# A minibinder on a Nevskiales beta-lactamase hydrolase domain

The surface our binder covered was a patch of loops and short helices, with a hydrophobic middle and charged edges. It belonged to a beta-lactamase hydrolase domain-containing protein from Nevskiales.

The target sequence: MLQSLELPNEMRVSDTMLSAGQPDGMQFRQAADAGVQHVINLRPLQEQGEDESSLVEELGMRYHHLPIAGPQDLNADTVRMLDGLLSEIGSAPTVFHCASGNRVGAMLALRAAWHQGMDSDAALALGRQSGLTKMEPLVREILDSTPPAA

The starting binder, 86 residues long: MMKRRILAFLRRLREAFERYKRSRSDEERIELGRQIIFRLEIFEEEVEAAAANGEESIESYLDEDDLAMLESAREYRREVEEAERQ

Computed backbone of the complex, before any changes:
Amino acid sequence: MLQSLELPNEMRVSDTMLSAGQPDGMQFRQAADAGVQHVINLRPLQEQGEDESSLVEELGMRYHHLPIAGPQDLNADTVRMLDGLLSEIGSAPTVFHCASGNRVGAMLALRAAWHQGMDSDAALALGRQSGLTKMEPLVREILDSTPPAA
Amino acid sequence: MMKRRILAFLRRLREAFERYKRSRSDEERIELGRQIIFRLEIFEEEVEAAAANGEESIESYLDEDDLAMLESAREYRREVEEAERQ
Repeated sequence: MLQSLELPNEMRVSDTMLSAGQPDGMQFRQAADAGVQHVINLRPLQEQGEDESSLVEELGMRYHHLPIAGPQDLNADTVRMLDGLLSEIGSAPTVFHCASGNRVGAMLALRAAWHQGMDSDAALALGRQSGLTKMEPLVREILDSTPPAA
Repeated sequence: MMKRRILAFLRRLREAFERYKRSRSDEERIELGRQIIFRLEIFEEEVEAAAANGEESIESYLDEDDLAMLESAREYRREVEEAERQ
């Protein structure tokens, strides 16, 4: 079980995954020391510098960048890419972050609905447990406008 | 710089909101509404991050028009939240 790392807005997604806002360099080092093997970052480069990839990999973790820069990126293709990535990662200890955790919760809610078969209310509840806060109205609208796969 | 990026982002939020107000297309209004909420949340995330670092509030750098636009965007978000509960 991955222990709490006291990351910004940290939430427990599973025994091996924490969602969070933006960690600093000491927090990435603490994550590596705690056995984190993967970092997933949803922030586009324009929101932050390019040093995170180098820092994360220098600390011995795998870095995965899946930028969500606008609502158009909350779509079936990006969620499918996330679902595939999470399948590859499996139970390896992971930190999944953006600036505040909101986009992490949004993506996990969409994945729950589109790949795990949850109805909208259950998917949004999972999202809230994983960092979704004020982006919830946006996610609900997307779920309402996107019928289940035929 | 952080301030320059936030101000550029705020300008894009204003553009989306102004187009939203002018639009008569249901499809365009849905897309612009999504942009308003998303961009507002990113702006608020940047404000929270600055406050956590002990930095001066970004809102102290905004003029009256920007503050009024932000309040309009926040009101729009509240209206969407209320509509979704019903």

Every structure and binding effect here was inferred by computation, not observed in an experiment.

At the start, the binder's second helix laid F38 against target I68, A69, G70, P71, L74, R103, M135 and L138, while its third helix reached target P137 and R140. Each step mutated the best binder so far, which I'll call the reference.

## Step 1: V47A

Binder V47, in the second helix, had no lasting contact with the target. With V47A installed, the binder was predicted to be inferior, so the reference stood. Alanine made no contact either, leaving the interface no help as an explanation; perhaps valine supported the binder's own fold.

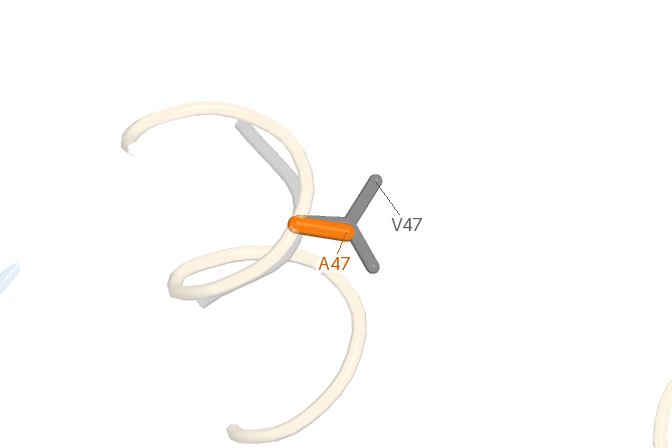
V47A, with no target residue near enough to draw; close-ups show old side chains in gray, new ones in orange and target residues in blue. Throughout, dashed lines are the polar contacts of just the one model drawn; the text counts only contacts that most of the models share.

## Step 2: R5L

Next we looked at R5L, in the first helix, where arginine grazed target Q46 and E47. The predicted call was reduced binding, and the mutation was dropped. The complex could not be modelled with confidence. A positive charge may have suited the acidic E47 better than a hydrocarbon did.

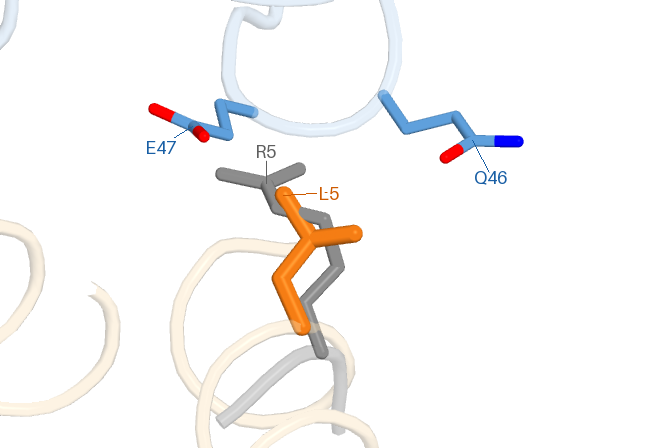
R5L beside target Q46 and E47.

## Step 3: E81A

Binder E81, in the third helix, rested against target P137. For E81A, predicted binding improved, and this became the reference. Alanine kept the proline contact, while binder E84 traded its salt bridge with target R140 for a hydrogen bond to the backbone of target E141. A small nonpolar group plausibly suited the proline ring better than a carboxylate.

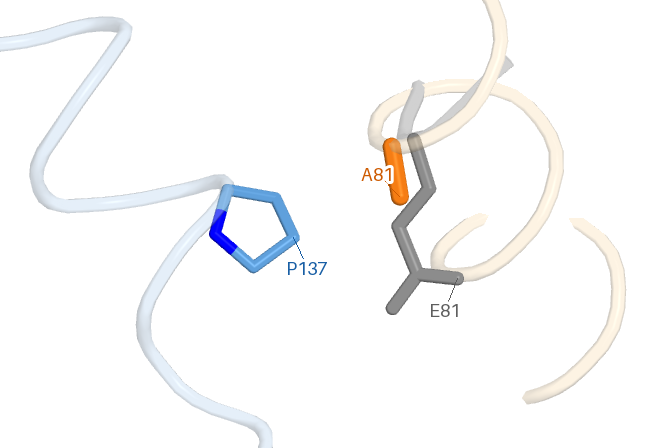
E81A beside target P137.

## Step 4: Q35Y

Binder Q35, in the second helix, lay against target P71 and hydrogen-bonded to Q72. The Q35Y variant was predicted to bind far more weakly than the reference and was set aside. No reliable placement emerged, so I can only suggest that the rigid ring fitted poorly where a flexible amide had sat.

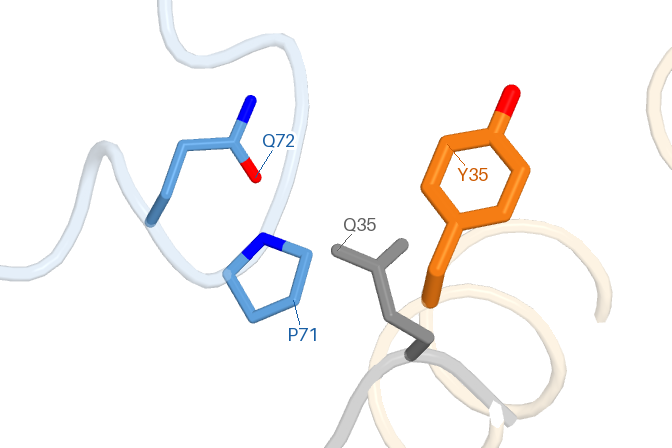
Q35Y with target P71 and Q72.

## Step 5: I42D+E84L

Binder I42 leaned on target R103, while E84 touched target P137 and R140 and bonded to the E141 backbone. I42D+E84L was predicted to be highly detrimental, and we kept the reference. The binder's position became uncertain. Placing a charge beside the hydrophobic middle may have been costly, but neither mutation was tested alone.

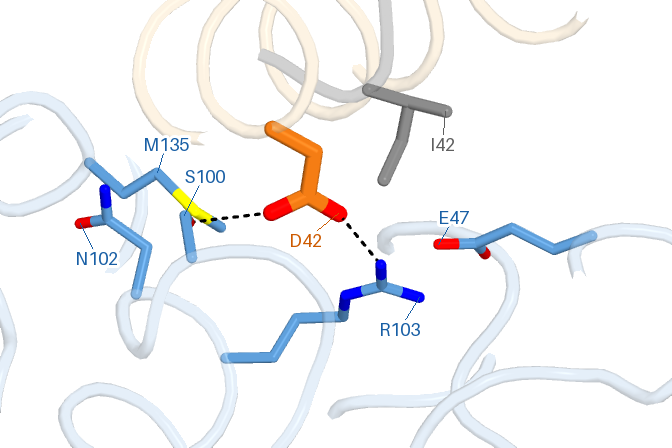
I42D among target E47, S100, N102, R103 and M135.

## Step 6: E45D

Binder E45, in the second helix, touched target A99 and S100, hydrogen-bonded to S100 and formed a salt bridge with R103, though it also lay near the like-charged E47. Introduced into this binder, E45D was a predicted setback and was not kept. Aspartate held only S100, and binder E41 lost its contacts with target N102. In this setting, the shorter side chain apparently gave up R103 without finding a replacement.

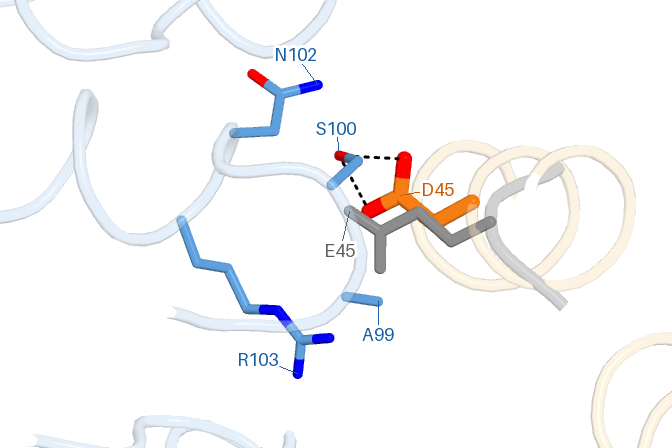
E45D with target A99, S100, N102 and R103.

## Step 7: E84S

Binder E84 still touched target P137 and R140 and bonded to the E141 backbone. With E84S installed, the binder was predicted to be superior, and it became the reference. Serine touched only R140. Fewer contacts hardly explained a gain, although removing an acid near target E141 may have helped.

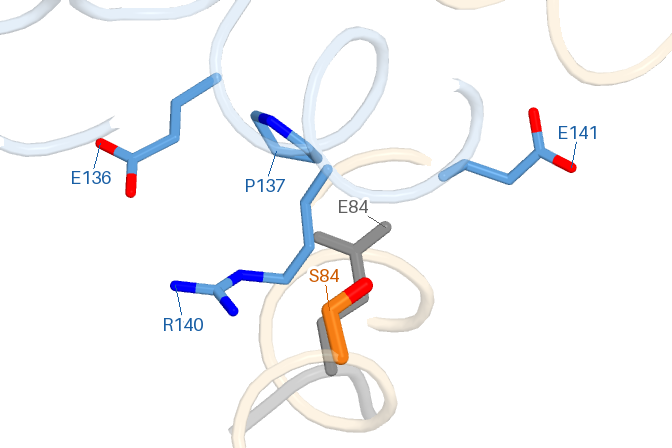
E84S with target E136, P137, R140 and E141.

## Step 8: I30L+R39K

We then looked at I30L+R39K, both in the second helix. I30 brushed target E141, and R39 hydrogen-bonded to the backbone of target A69. The prediction was sharply reduced binding, so the reference stayed. Leucine settled against E141, but lysine found no stable partner. Binder R34 stopped packing against target E141 and I142, and binder I37 left target L138. The helix may have sat less snugly, through either mutation or both.

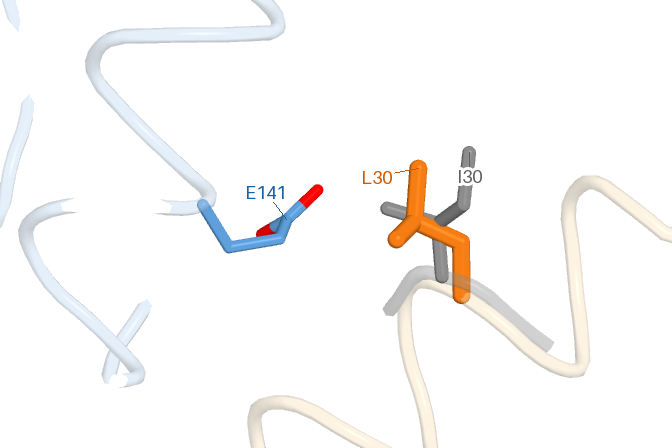
I30L beside target E141.

## Step 9: R77L+A81Y

In the third helix, R77 lay against the like-charged target K134, and A81 against target P137. For R77L+A81Y, predicted binding deteriorated greatly, and the pair was discarded. Leucine scarcely reached K134, tyrosine stayed on P137, and binder S84 lost target R140. The bulky ring might have pushed the helix away, though R77L could also have been responsible.

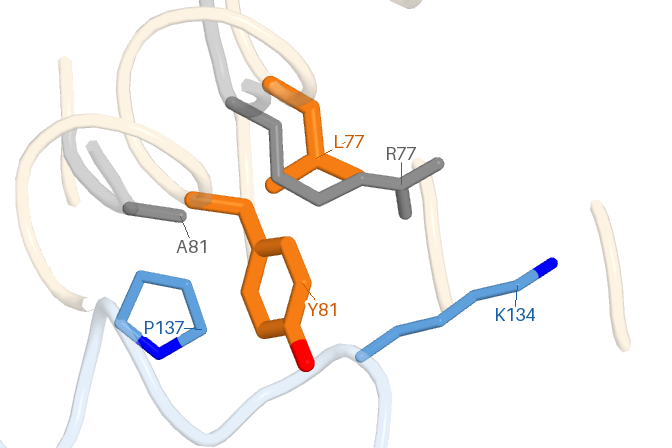
R77L+A81Y with target K134 and P137.

## Step 10: E41A

Binder E41, in the second helix, hydrogen-bonded to target S100 and N102 and touched N102 and M135. The E41A variant was predicted to be a stronger binder and became the reference. Alanine nestled against target K134 and M135, and binder I42 gained contact with target R103 and M135. Binder E44 swapped its salt bridge with K134 for simple packing, and binder R77 moved off that lysine. Closer nonpolar packing probably outweighed the lost polar bonds.

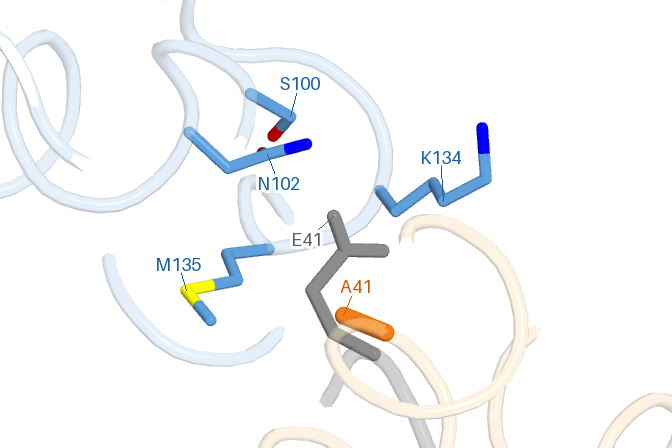
E41A with target S100, N102, K134 and M135.

## Step 11: I30K+F38T

Binder I30 only skimmed target E141, whereas F38 filled the hydrophobic middle. Relative to the reference, I30K+F38T was expected to be severely detrimental, and it went no further. The modelled complex was unreliable. Threonine could hardly fill the space of a phenyl ring, which made F38T the likelier cause, but I30K was not ruled out.

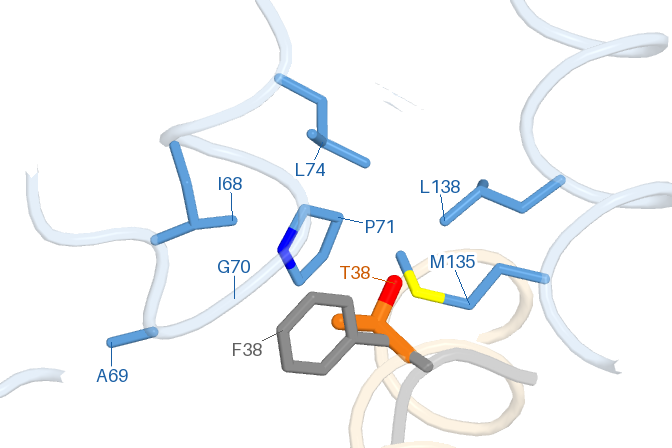
F38T among target I68, A69, G70, P71, L74, M135 and L138.

## Step 12: A83R

Binder A83, in the third helix, had no consistent target partner. Introduced here, A83R was a neutral change for predicted binding, and the reference remained. Arginine found no partner either, presumably staying in solvent.

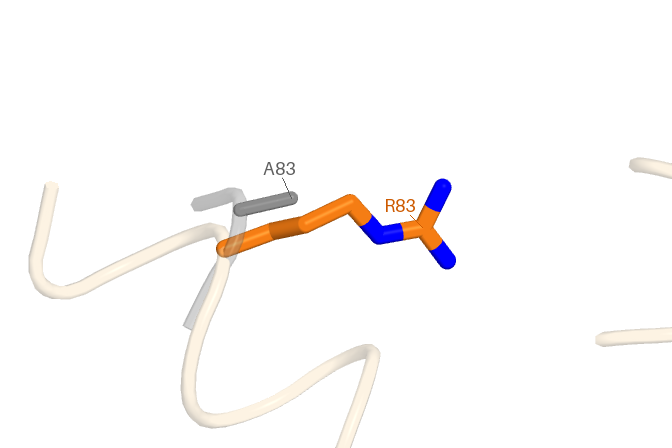
A83R, with no target residue close enough to show.

## Step 13: M2R+E45D

Binder M2, in the first helix, made no persistent target contact; E45 now sat against target S100 and hydrogen-bonded to S100 and N102. With M2R+E45D installed, the binder was predicted to be about equivalent, so neither was kept. R2 stayed clear of the target, while D45 preserved those bonds and added a salt bridge to target K134. The intervening E41A may have made aspartate easier to accommodate than in step 6.

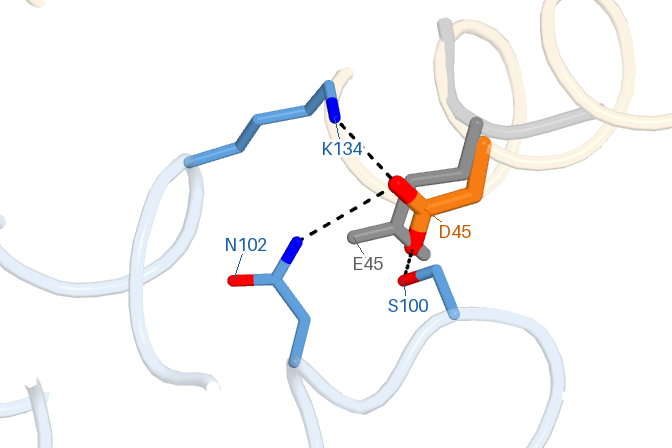
E45D with target S100, N102 and K134.

## Step 14: R39H

We looked at R39H, where arginine by now only grazed target A69. The predicted call was essentially unchanged binding, and arginine stayed. Histidine grazed A69 too, suggesting that this position contributed little in this reference.

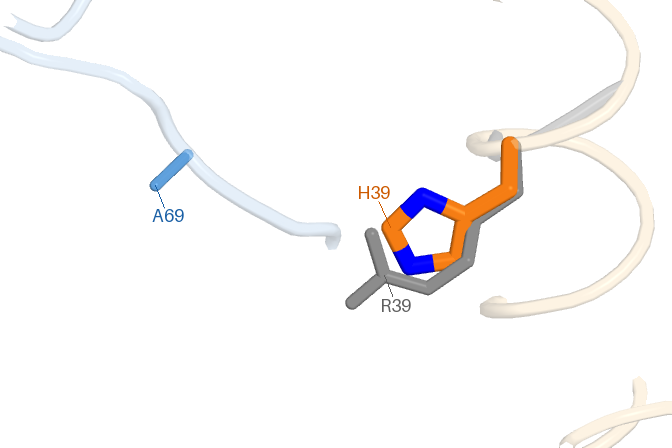
R39H beside target A69.

## Step 15: R34H+A83R

Binder R34, in the second helix, touched target P71, L138, E141 and I142, with a salt bridge to E141 and a hydrogen bond to S145; A83 had no partner. For R34H+A83R, predicted binding held roughly steady, as did the reference. Histidine kept P71 and L138 and hydrogen-bonded to E141, while R83 took over the salt bridge, possibly compensating. Binder R5 lost contact with target E47.

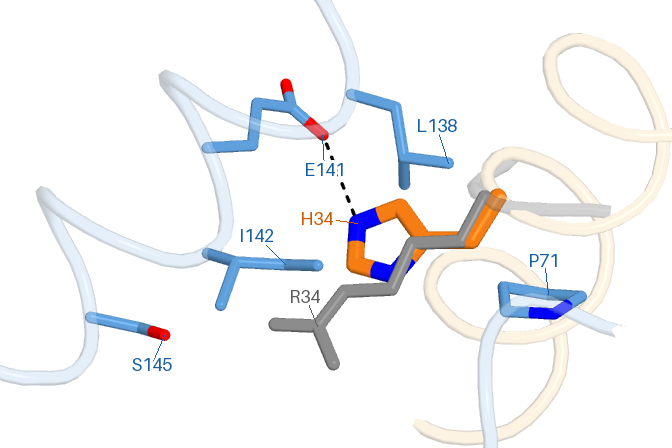
R34H with target P71, L138, E141, I142 and S145.

## Step 16: E45D+E46N

Binder E45 still bonded to target S100 and N102. Its neighbour E46 formed a salt bridge with target R43 but sat near the acidic E47. The E45D+E46N variant was predicted to bind more strongly and became the reference. D45 kept its hydrogen bonds and paired with target K134, while N46 hydrogen-bonded to both R43 and E47. Binder E48 gained a hydrogen bond to target N9, and binder Q35 lost its bond to target Q72. A neutral amide likely relieved repulsion from E47, though E46N was never tested alone.

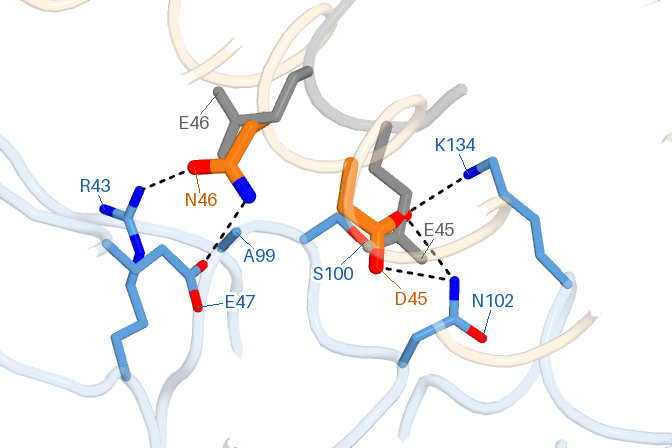
E45D+E46N with target R43, E47, A99, S100, N102 and K134.

## E41A+E45D+E46N+E81A+E84S

These mutations made up the best design overall, which was predicted to bind far better than the start, with a confidently modelled interface.

Its sequence: MMKRRILAFLRRLREAFERYKRSRSDEERIELGRQIIFRLAIFEDNVEAAAANGEESIESYLDEDDLAMLESAREYRREVAEASRQ

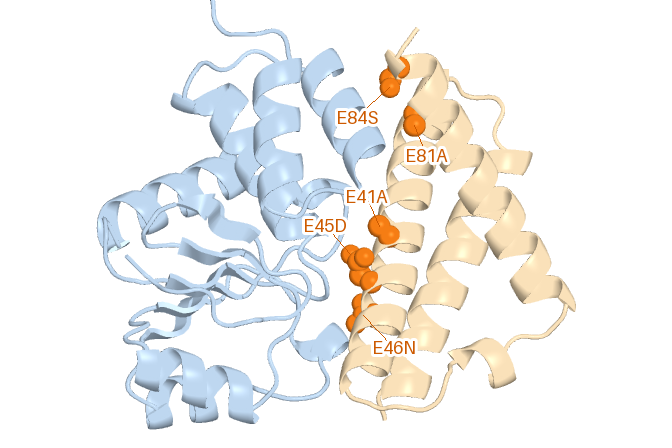
The whole final complex, with the target pale blue, the binder pale orange and side chains that differ from the start as orange spheres.

So what does this target want? The predictions favored a hydrophobic centre, with binder F38 against target residues I68 to P71, L74, M135 and L138, supported by binder I37, I42 and a small A41. Around it they favored matched polar groups: binder R34 at target E141, D45 at target S100, N102 and K134, and, together with D45, a neutral N46 between target R43 and E47. Facing target P137 and R140, they preferred small residues at binder 81 and 84 over glutamates.

They argued against leucine at binder 5, tyrosine at 35 and alanine at 47. With less certainty, because these came in pairs, they also disfavored shrinking F38, charging position 42, adding bulk at 81 and combining I30L with R39K.